# Binder design against a RimJ/RimL family protein N-acetyltransferase

Target sequence: MAQLDLPFTRARSERILLRKAVSVDLDAYVEMSADPEVRRYLGSPVSAQRLRARIEARGIASVTEDPGAFVITEPSTGQLIGTLMLERRSVHRRGHVEPDADELEVSYLLRRRSWGQGLATEAVSLLLRTAAAHLPDQTVLAVTQSSNLPSLALAQRIGFAYAATFTEFDAEQWLGAGQLHSLGGISKS

Starting minibinder sequence: MTEEQRKEALEEVQAWKRYVRRHDTNQVSFGPESFEELLKLLGGEEFDEAEDMLEFLEKKLKQ

Backbone model:
């Protein structure tokens, strides 16, 4: 699977700064990632103690070591809002729409305190807009449990169109697809 | 296990190891063969954490 080459490490919108993780992010990242409500549709969480130990051993920077991985932060305070990732969906997983299974996939996670403010929509849109400025047009996927209605609504609001449902992790998944340049606001109409 | 099967299993294990690490999850899915069957074939025990299981499998498949 080819690595994703994204030439930016920061991107900014009105309420969001996407950046790489630094040491001050550790506590909020662990709190978010171990929160059962945050991970409701993502299976069993790992223990906060084990997660912290693994991250401390690798360094907090490892959380965003991949080119498409970012922390979502508030510009004025630097506080963590969540995480966001654009990556190639593995050929070993279900949920592909292209014959060569080379689509991008966007995923995100927000701290519970940051819900209900449109921040996930703003962050995902910022990432896709910024990526669209640097990458050729290509398919982007969003995958979520069919029962995760807020995530479904966000995907549809951004412009992902229904492509399929399939079973993964013993749950029905909704697969949405769109073109990077359309999702990123580069319109030809 | 044929050499082709071993190479294919190794690639899948490595892909899932990247996924588990990137998403801090214990959720994994495997194609036609389950990780449980692969563990039995390679002499592994049950693991509490997916990352530990995938490390064990990777090590065995590289031998």
């Amino acid at each position: 699977m080819a690595q994703l080459d994204l030439p930016f490490t920061r991107a900014r919108s009105e309420r969001i700064l996407l950046r790489k993780a630094v040491s001050v992010d550790l506590d909020a990242y662990v709190e978010m990632s171990a929160d059962p409500e945050v991970r409701r549709y993502l299976g069993s969480p790992v223990s906060a103690q084990r997660l912290r130990a693994r991250i401390e051993a690798r360094g907090i920077a490892s959380v965003t070591e991949d080119p498409g991985a970012f922390v979502i932060t508030e510009p004025s305070t630097g506080q963590l809002i969540g995480t966001l990732m654009l990556e190639r969906r593995s050929v070993h997983r279900r949920g592909h729409v292209e014959p060569d299974a080379d689509e991008l996939e966007v995923s995100y996670l927000l701290r519970r305190r940051s819900w209900g403010q449109g921040l996930a929509t703003e962050a995902v849109s910022l990432l896709l807009r910024t990526a669209a400025a640097h990458l050729p047009d290509q398919t982007v996927l969003a995958v979520t449990q069919s029962s995760n209605l807020p995530s479904l609504a966000l995907a549809q609001r951004i412009g992902f169109a229904y492509a399929a449902t399939f079973t993964e992790f013993d749950a029905e998944q909704w697969l949405g697809a769109g073109q990077l340049h359309s999702l990123g606001g580069i319109s030809k109409s | 296990m044929t050499e082709e099967q071993r190479k294919e299993a190794l690639e899948e294990v490595q892909a899932w190891k990247r996924y588990v690490r990137r998403h801090d999850t214990n959720q994994v899915s495997f194609g036609p063969e389950s990780f449980e069957e692969l563990l039995k074939l390679l002499g592994g025990e049950e693991f509490d954490e997916a990352e530990d299981m995938l490390e064990f499998l990777e090590k065995k498949l590289k031998q």

All structures and binding outcomes here come from computer prediction, not from measurement.

## 1. E11K, N26V, V28I and E51Y

In the starting binder, Glu51 on the third helix forms salt bridges with the target's Arg54 and Arg58. The other three residues only graze the target: Glu11 at His92, Asn26 at Ser44 and Val46, and Val28 at Phe169.

The variant ranks far worse, has no reliable bound position and is dropped. Tyrosine cannot supply the negative charge that the arginines favor, which may matter, though any of the replacements could contribute.

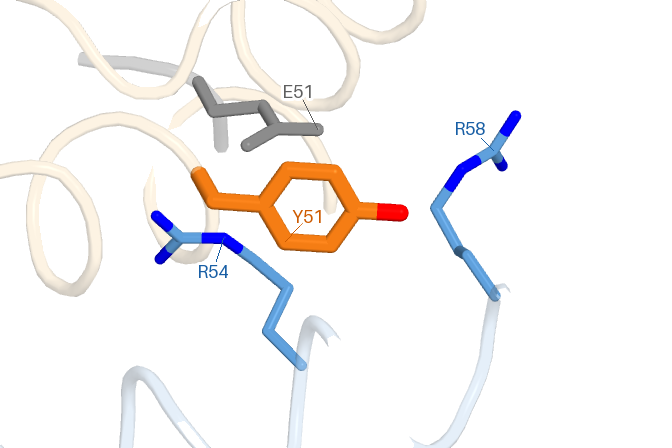
E51Y beside the target's Arg54 and Arg58, with the old side chain in gray, the new one in orange and target residues in blue. Only one of the repeated predictions is pictured each time, with dashes for its possible hydrogen bonds; the text counts only contacts that most of the models share.

## 2. E11Q, E12F, A15Q and E51M

Binder residues Glu12 and Ala15, on the first helix, rest against the target's His92, which Glu11 just reaches. Glu51 pairs with the target's Arg54 and Arg58.

This set comes out far behind in the prediction, so the starting sequence remains the working design. Its placement is too uncertain to read contacts from. Losing the acid at position 51 and crowding His92 with larger side chains are both plausible causes.

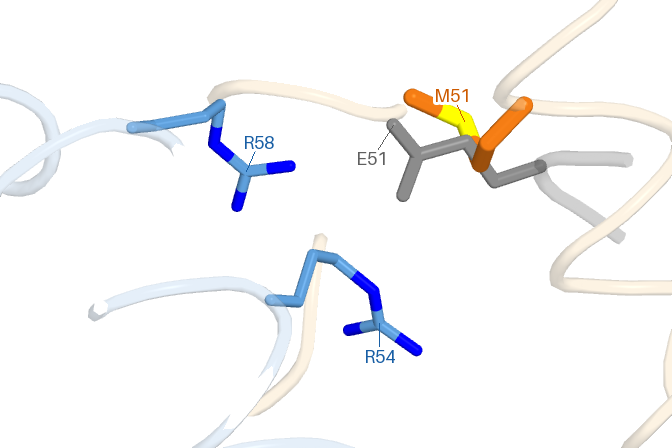
E51M with the target's Arg54 and Arg58.

## 3. T25R, D48S, E49F and E51D

The binder's Glu49 makes salt bridges with the target's Arg50 and Arg54, next to those of Glu51. Asp48 brushes the target's Arg50, and Thr25 lightly touches its Arg39 and Leu42.

The design ranks worse and is not kept. No dependable pose emerges, but removing two acids and adding an arginine probably makes the binder a poorer match for this positively charged surface.

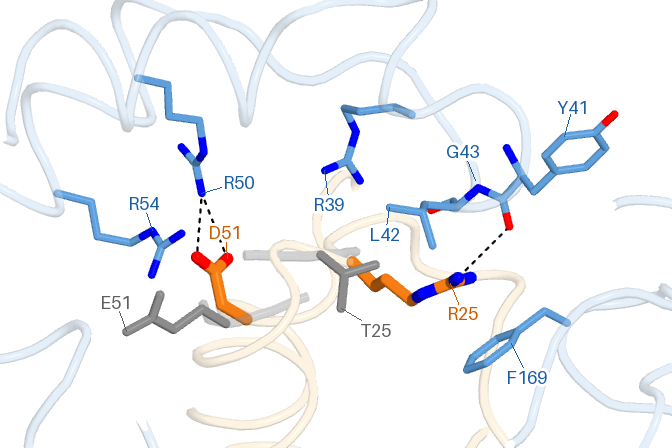
T25R and E51D among target residues including Arg39, Leu42, Arg50 and Arg54.

## 4. E12R, R18M, R21Q and E51D

On the binder, Glu12 lies against the target's His92, Arg18 grazes its Met1, and Arg21 sits near the like charge of its Arg58. Glu51 bridges to the target's Arg54 and Arg58.

The prediction is about level, and the working design stays. Arg12 hydrogen-bonds to the backbone of the target's His92, Met18 makes no lasting contact, and Gln21 skims the target's Arg58 and Glu65. The salt bridges rearrange: binder Asp51 takes Arg50 and Arg54, Asp24 picks up Arg58, and Glu49 lets go of Arg54. A shorter acid thus seems acceptable at position 51, at least in this combination.

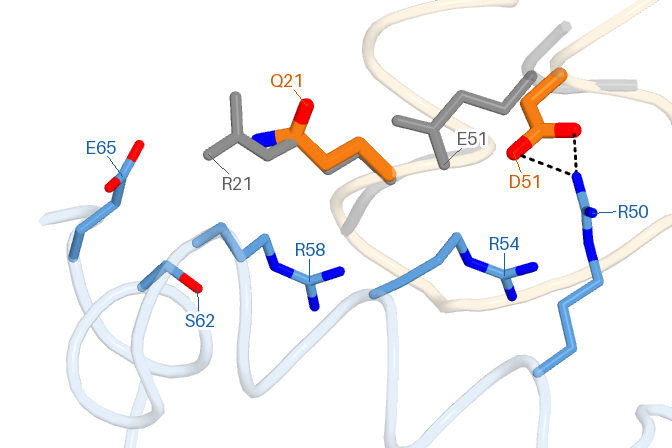
E51D and R21Q near the target's Arg50, Arg54, Arg58 and Glu65.

## 5. S29D and L39E

The binder's Ser29, in the loop after the first helix, touches the target's Phe169. Binder Leu39, on the second helix, has no persistent contact with the target.

The pair is predicted to bind far better and becomes the working design. Asp29 lies against the target's Glu168 and Phe169 and hydrogen-bonds to the Phe169 backbone, plausibly anchoring one loop to the other. Binder Glu39 still makes no steady contact. That makes S29D the likelier cause, although L39E could help through the fold or overall charge, and neither is tested alone.

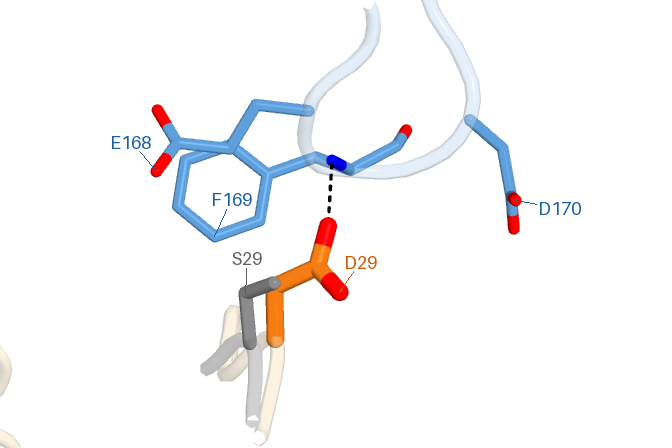
S29D beside the target's Glu168, Phe169 and Asp170.

## 6. A15E, W16M, R22W and H23R

These positions all lie on the binder's first helix. Ala15 grazes the target's Ser90 and His92, and Trp16 leans on its Arg93 and Phe169. Arg22 forms salt bridges with the target's Asp66 and Glu87 while touching Met85, and His23 hydrogen-bonds to the same Glu87.

The variant falls far behind in the prediction and is discarded. Met16 loses steady contact, Trp22 settles against the target's Ala69, Thr83, Leu84 and Met85, and Glu15 meets its Met1 and Ser90. Arg23 makes a backbone hydrogen bond with the target's Arg39 but none with Glu87. New links from binder Arg18, Asp24 and Thr25 apparently cannot offset the lost aromatic packing and polar contacts.

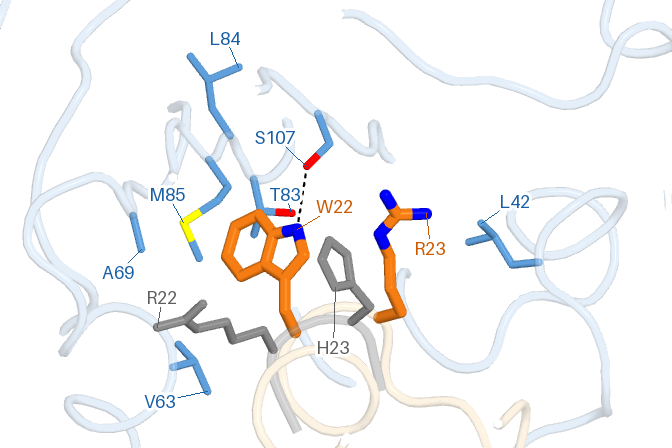
R22W and H23R among target residues including Ala69, Thr83, Leu84 and Met85.

## 7. D24E, Q27D, E49K and E51K

Binder Asp24 hydrogen-bonds to the target's Tyr29 and nestles against Leu51, while Gln27 contacts its Gly43 and Phe169. The binder's Glu49 and Glu51 face the target's Arg50, Arg54 and Arg58.

The result ranks far worse, with no trustworthy pose, and is set aside. Two lysines now stand where acids met arginines, so repulsion is a likely factor. The effects of D24E and Q27D cannot be separated from it.

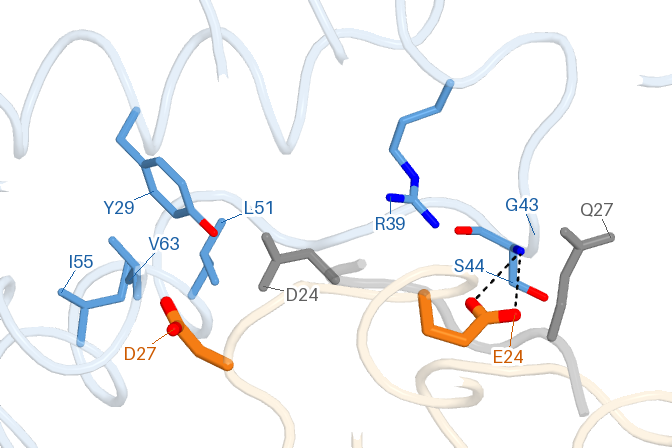
D24E and Q27D near the target's Tyr29, Arg39, Gly43 and Leu51.

## 8. A15W and N26V

Ala15 of the binder lightly touches the target's Ser90 and His92. Binder Asn26 has no steady partner in the working design.

Predicted binding is far worse, and neither replacement is kept. The complex is poorly defined. Tryptophan may be too large beside the His92 loop, or valine may disturb the binder's own loop, since asparagine adopts backbone shapes that branched residues resist. N26V also appears in round 1, with a similar outcome.

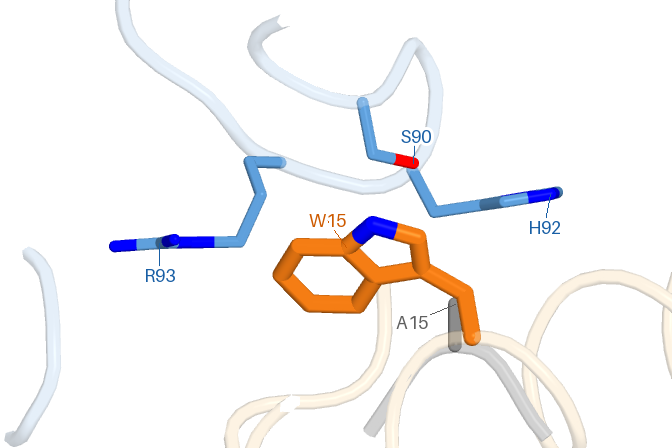
A15W beside the target's Ser90, His92 and Arg93.

## 9. E51I and D52E

On the binder's third helix, Glu51 pairs with the target's Arg54 and Arg58, and Asp52 also pairs with Arg54.

The variant comes out far behind in the prediction, leaving the working design unchanged. Its contacts cannot be assigned reliably. D52E preserves charge whereas E51I removes it, so suspicion falls mainly on position 51.

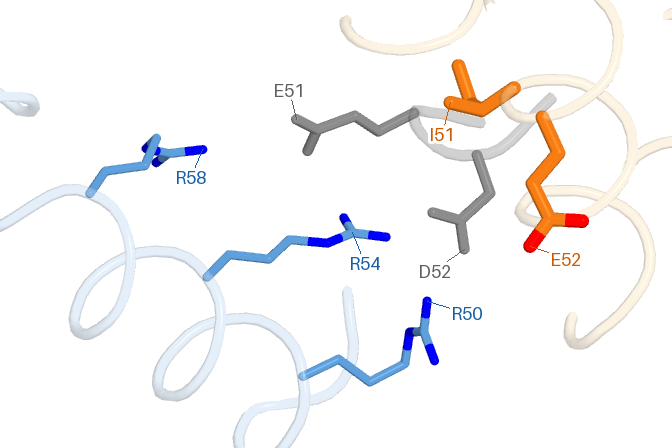
E51I and D52E overlaid on the working design's pose, with the target's Arg50, Arg54 and Arg58.

## 10. E8Q and R22S

The binder's Glu8 just reaches the target's His92. Arg22 bridges to the target's Asp66 and Glu87 and rests on Met85.

The ranking hardly moves, and the replacements are not adopted. Gln8 keeps its faint contact, and Ser22 touches Met85 without the salt bridges. Those bridges therefore look dispensable, perhaps because pairing the charges only just repays the cost of taking them out of water.

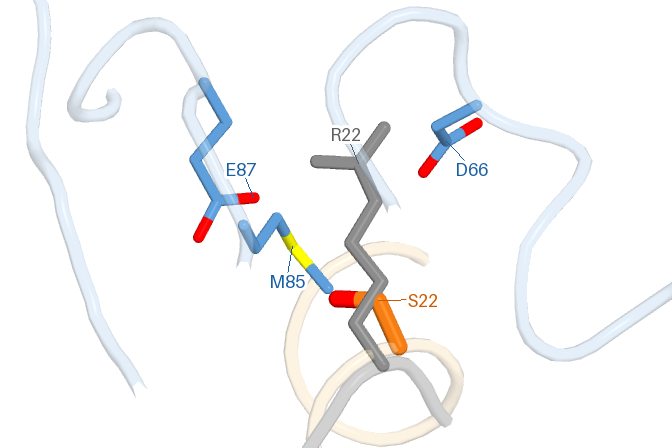
R22S with the target's Asp66, Met85 and Glu87.

## 11. A15K and Y19E

Binder Ala15 sits at the edge of the target's Ser90 and His92, and Tyr19 lays its ring against the target's Arg93 and Phe169.

This design ranks far worse and is dropped. Lys15 contacts the target's His92, and binder Thr25 gains a hydrogen bond to the target's Leu42 backbone. Glu19 forms a salt bridge with the target's Arg93 but comes close to the like-charged Glu87. That repulsion and the missing ring probably outweigh the gains, though the larger residue at position 15 may share responsibility.

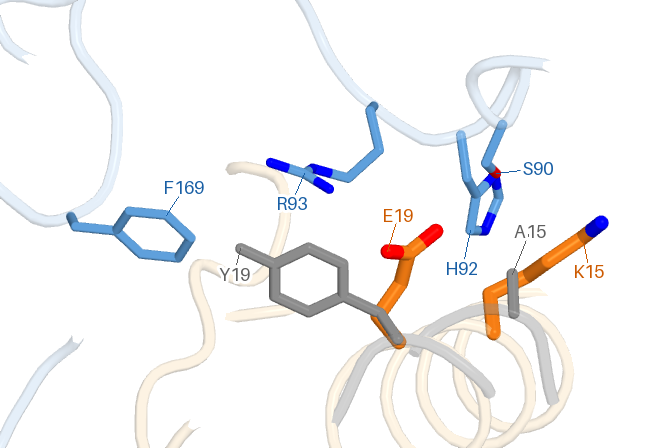
Y19E and A15K near the target's Ser90, His92, Arg93 and Phe169.

## 12. D29F and E51M

The binder's Asp29 contacts the target's Glu168 and Phe169, hydrogen-bonding to the latter's backbone. Glu51 holds the target's Arg54 and Arg58.

The pair is predicted to bind far worse and is not carried forward. No clear binding mode remains. Both new side chains are nonpolar and unable to make the old polar links, so either could account for the decline.

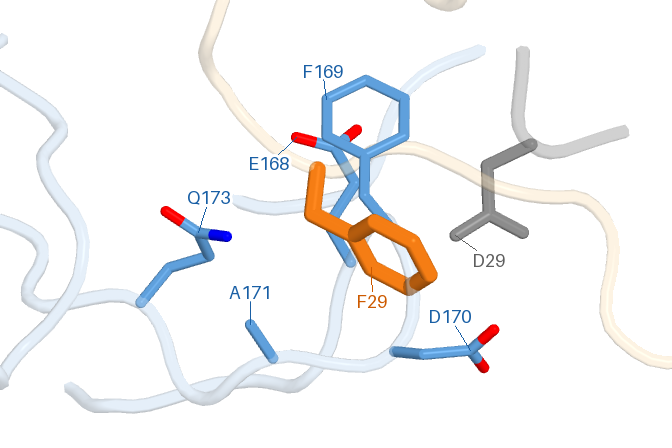
D29F overlaid on the working design's pose, near the target's Glu168, Phe169 and Asp170.

## 13. Y19F and E49S

Tyr19 of the binder lies against the target's Arg93 and Phe169. Binder Glu49 makes a salt bridge with the target's Arg50 and touches Arg54.

The variant ranks about the same, so the working design stands. Phe19 keeps both contacts, suggesting that the ring matters more than the hydroxyl. Ser49 only skims the arginines, so this acid appears expendable while binder Glu51 and Asp52 remain.

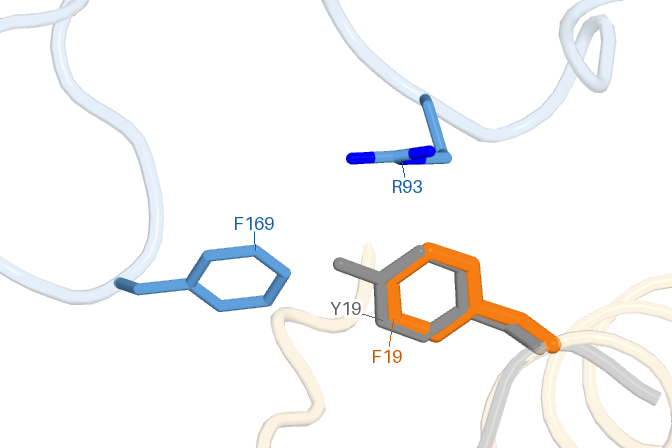
Y19F against the target's Arg93 and Phe169.

## 14. R22P and D24P

Near the end of the binder's first helix, Arg22 engages the target's Asp66, Glu87 and Met85. Just beyond it, Asp24 hydrogen-bonds to the target's Tyr29 and contacts Leu51.

The prediction puts this variant far behind, and it is discarded. Binder Pro22 and His23 touch the target's Met85. Pro24 meets the target's Ser33 and Leu109 and makes a backbone hydrogen bond with Arg39, but loses Tyr29. Since serine is tolerated at position 22, backbone strain from proline or the lost Tyr29 bond is a likelier explanation than the missing salt bridges.

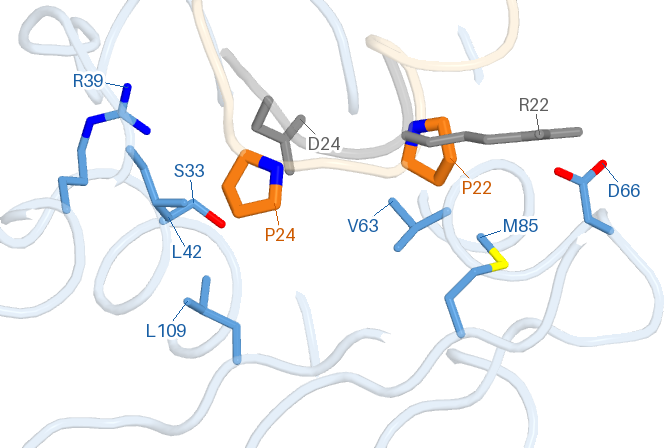
R22P and D24P among target residues including Ser33, Arg39, Met85 and Leu109.

## 15. E12S, R22K, T25S and G31K

Binder Glu12 rests on the target's His92, Arg22 engages its Asp66, Glu87 and Met85, and Thr25 brushes its Arg39 and Leu42. Gly31, in the binder's loop, makes no regular contact.

This combination comes out ahead in the prediction and becomes the working design. Ser12 and Lys22 preserve the old contacts, and Ser25 grazes the target's Arg39 and Val46. Lys31 reaches along the target's His92 and Arg93 and hydrogen-bonds to the Val91 backbone. Elsewhere, binder Ala15 settles against His92, Asp24 bonds to the target's Ser33, and Gln27 trades packing against the target's Gly43 for a hydrogen bond to its backbone. The added reach of Lys31 is a plausible source of the gain, but no replacement is isolated.

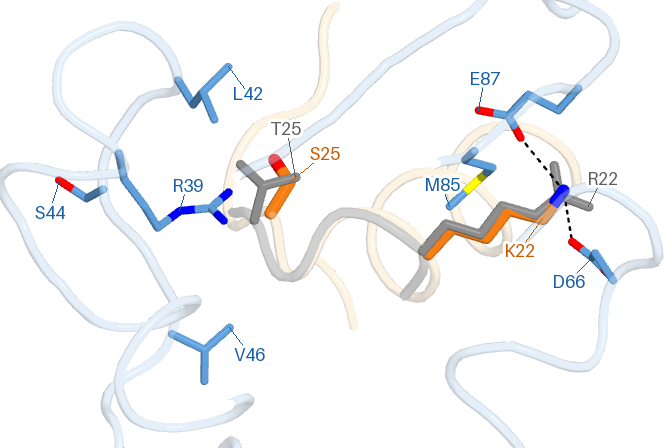
R22K and T25S with the target's Arg39, Val46, Asp66, Met85 and Glu87.

## 16. E8L, A15P, S25P and F30H

The binder's Ala15 sits against the target's His92. The others touch the target only lightly: Glu8 at His92, Ser25 at Arg39 and Val46, and Phe30 at Arg94.

The variant ranks far worse and is not retained. Its pose is unreliable. A proline in mid-helix at position 15 could distort the binding face, and the other replacements may add to the damage.

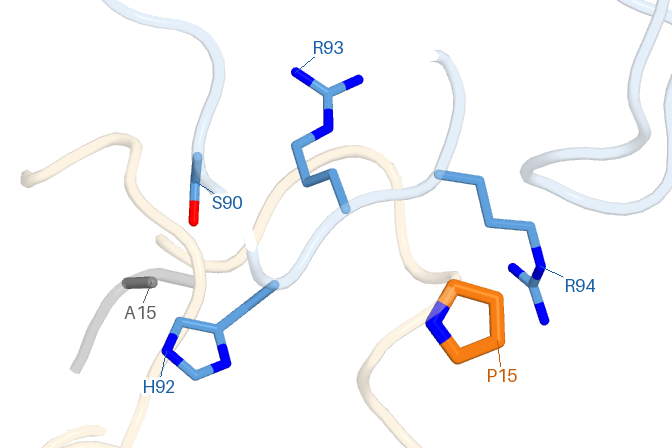
A15P overlaid on the working design's pose, beside the target's Ser90, His92, Arg93 and Arg94.

## 17. E11K and D24N

Binder Glu11 grazes the target's His92. Asp24 hydrogen-bonds to the target's Tyr29 and Ser33, contacts Leu51, and makes a backbone hydrogen bond with Arg39.

Predicted binding is essentially unchanged, and the working design is kept. Lys11 leans on His92, and Asn24 retains the hydrogen bonds and the Leu51 contact. Size and hydrogen bonding thus seem more important than charge at position 24. E11K also looks an unlikely cause of the result in round 1.

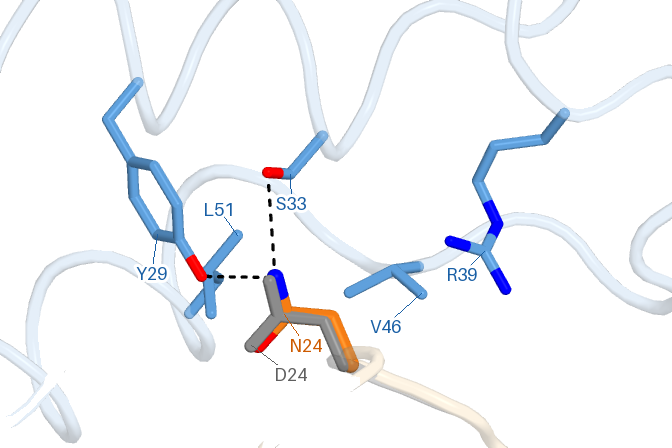
D24N with the target's Tyr29, Ser33, Arg39 and Leu51.

## The final design and what the target favors

The best design is that of round 15, carrying E12S, R22K, T25S, S29D, G31K and L39E. It ranks far better than the start, and its interface is predicted with confidence.

Final sequence: MTEEQRKEALESVQAWKRYVRKHDSNQVDFKPESFEELEKLLGGEEFDEAEDMLEFLEKKLKQ

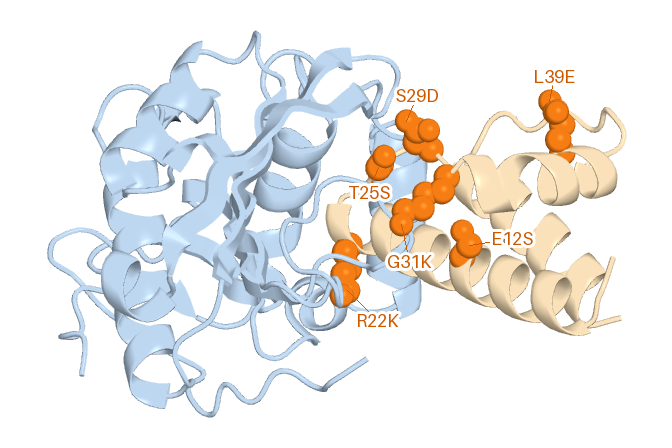
The final complex, with the target in pale blue, the binder in pale orange and side chains that differ from the start as orange spheres.

The predictions favor aromatic rings at binder positions 16 and 19, against the target's Arg93 and Phe169, with tyrosine or phenylalanine serving at 19. They favor His23 bonded to the target's Glu87, and a short polar residue, aspartate or asparagine, at 24 for the target's Tyr29 and Ser33. In the binder's loop, Gln27 bonds to the target's Gly43 backbone and Lys31 to its Val91 backbone. Binder Asp29 bonds to the Phe169 backbone and, in the final complex, also pairs with the target's Arg94.

Facing the target's Arg50 and Arg54, the predictions favor an acidic patch, particularly at binder position 51: every variant without an acid there ranks far worse. Binder positions 12, 22 and 49 are more forgiving, and each accepts serine.

The changes to avoid are replacing Ala15, stripping the aromatic rings, introducing prolines into the first helix or the following loop, and placing lysines opposite the target's arginine patch. Each comes from rounds with several replacements, so its individual cost remains an inference.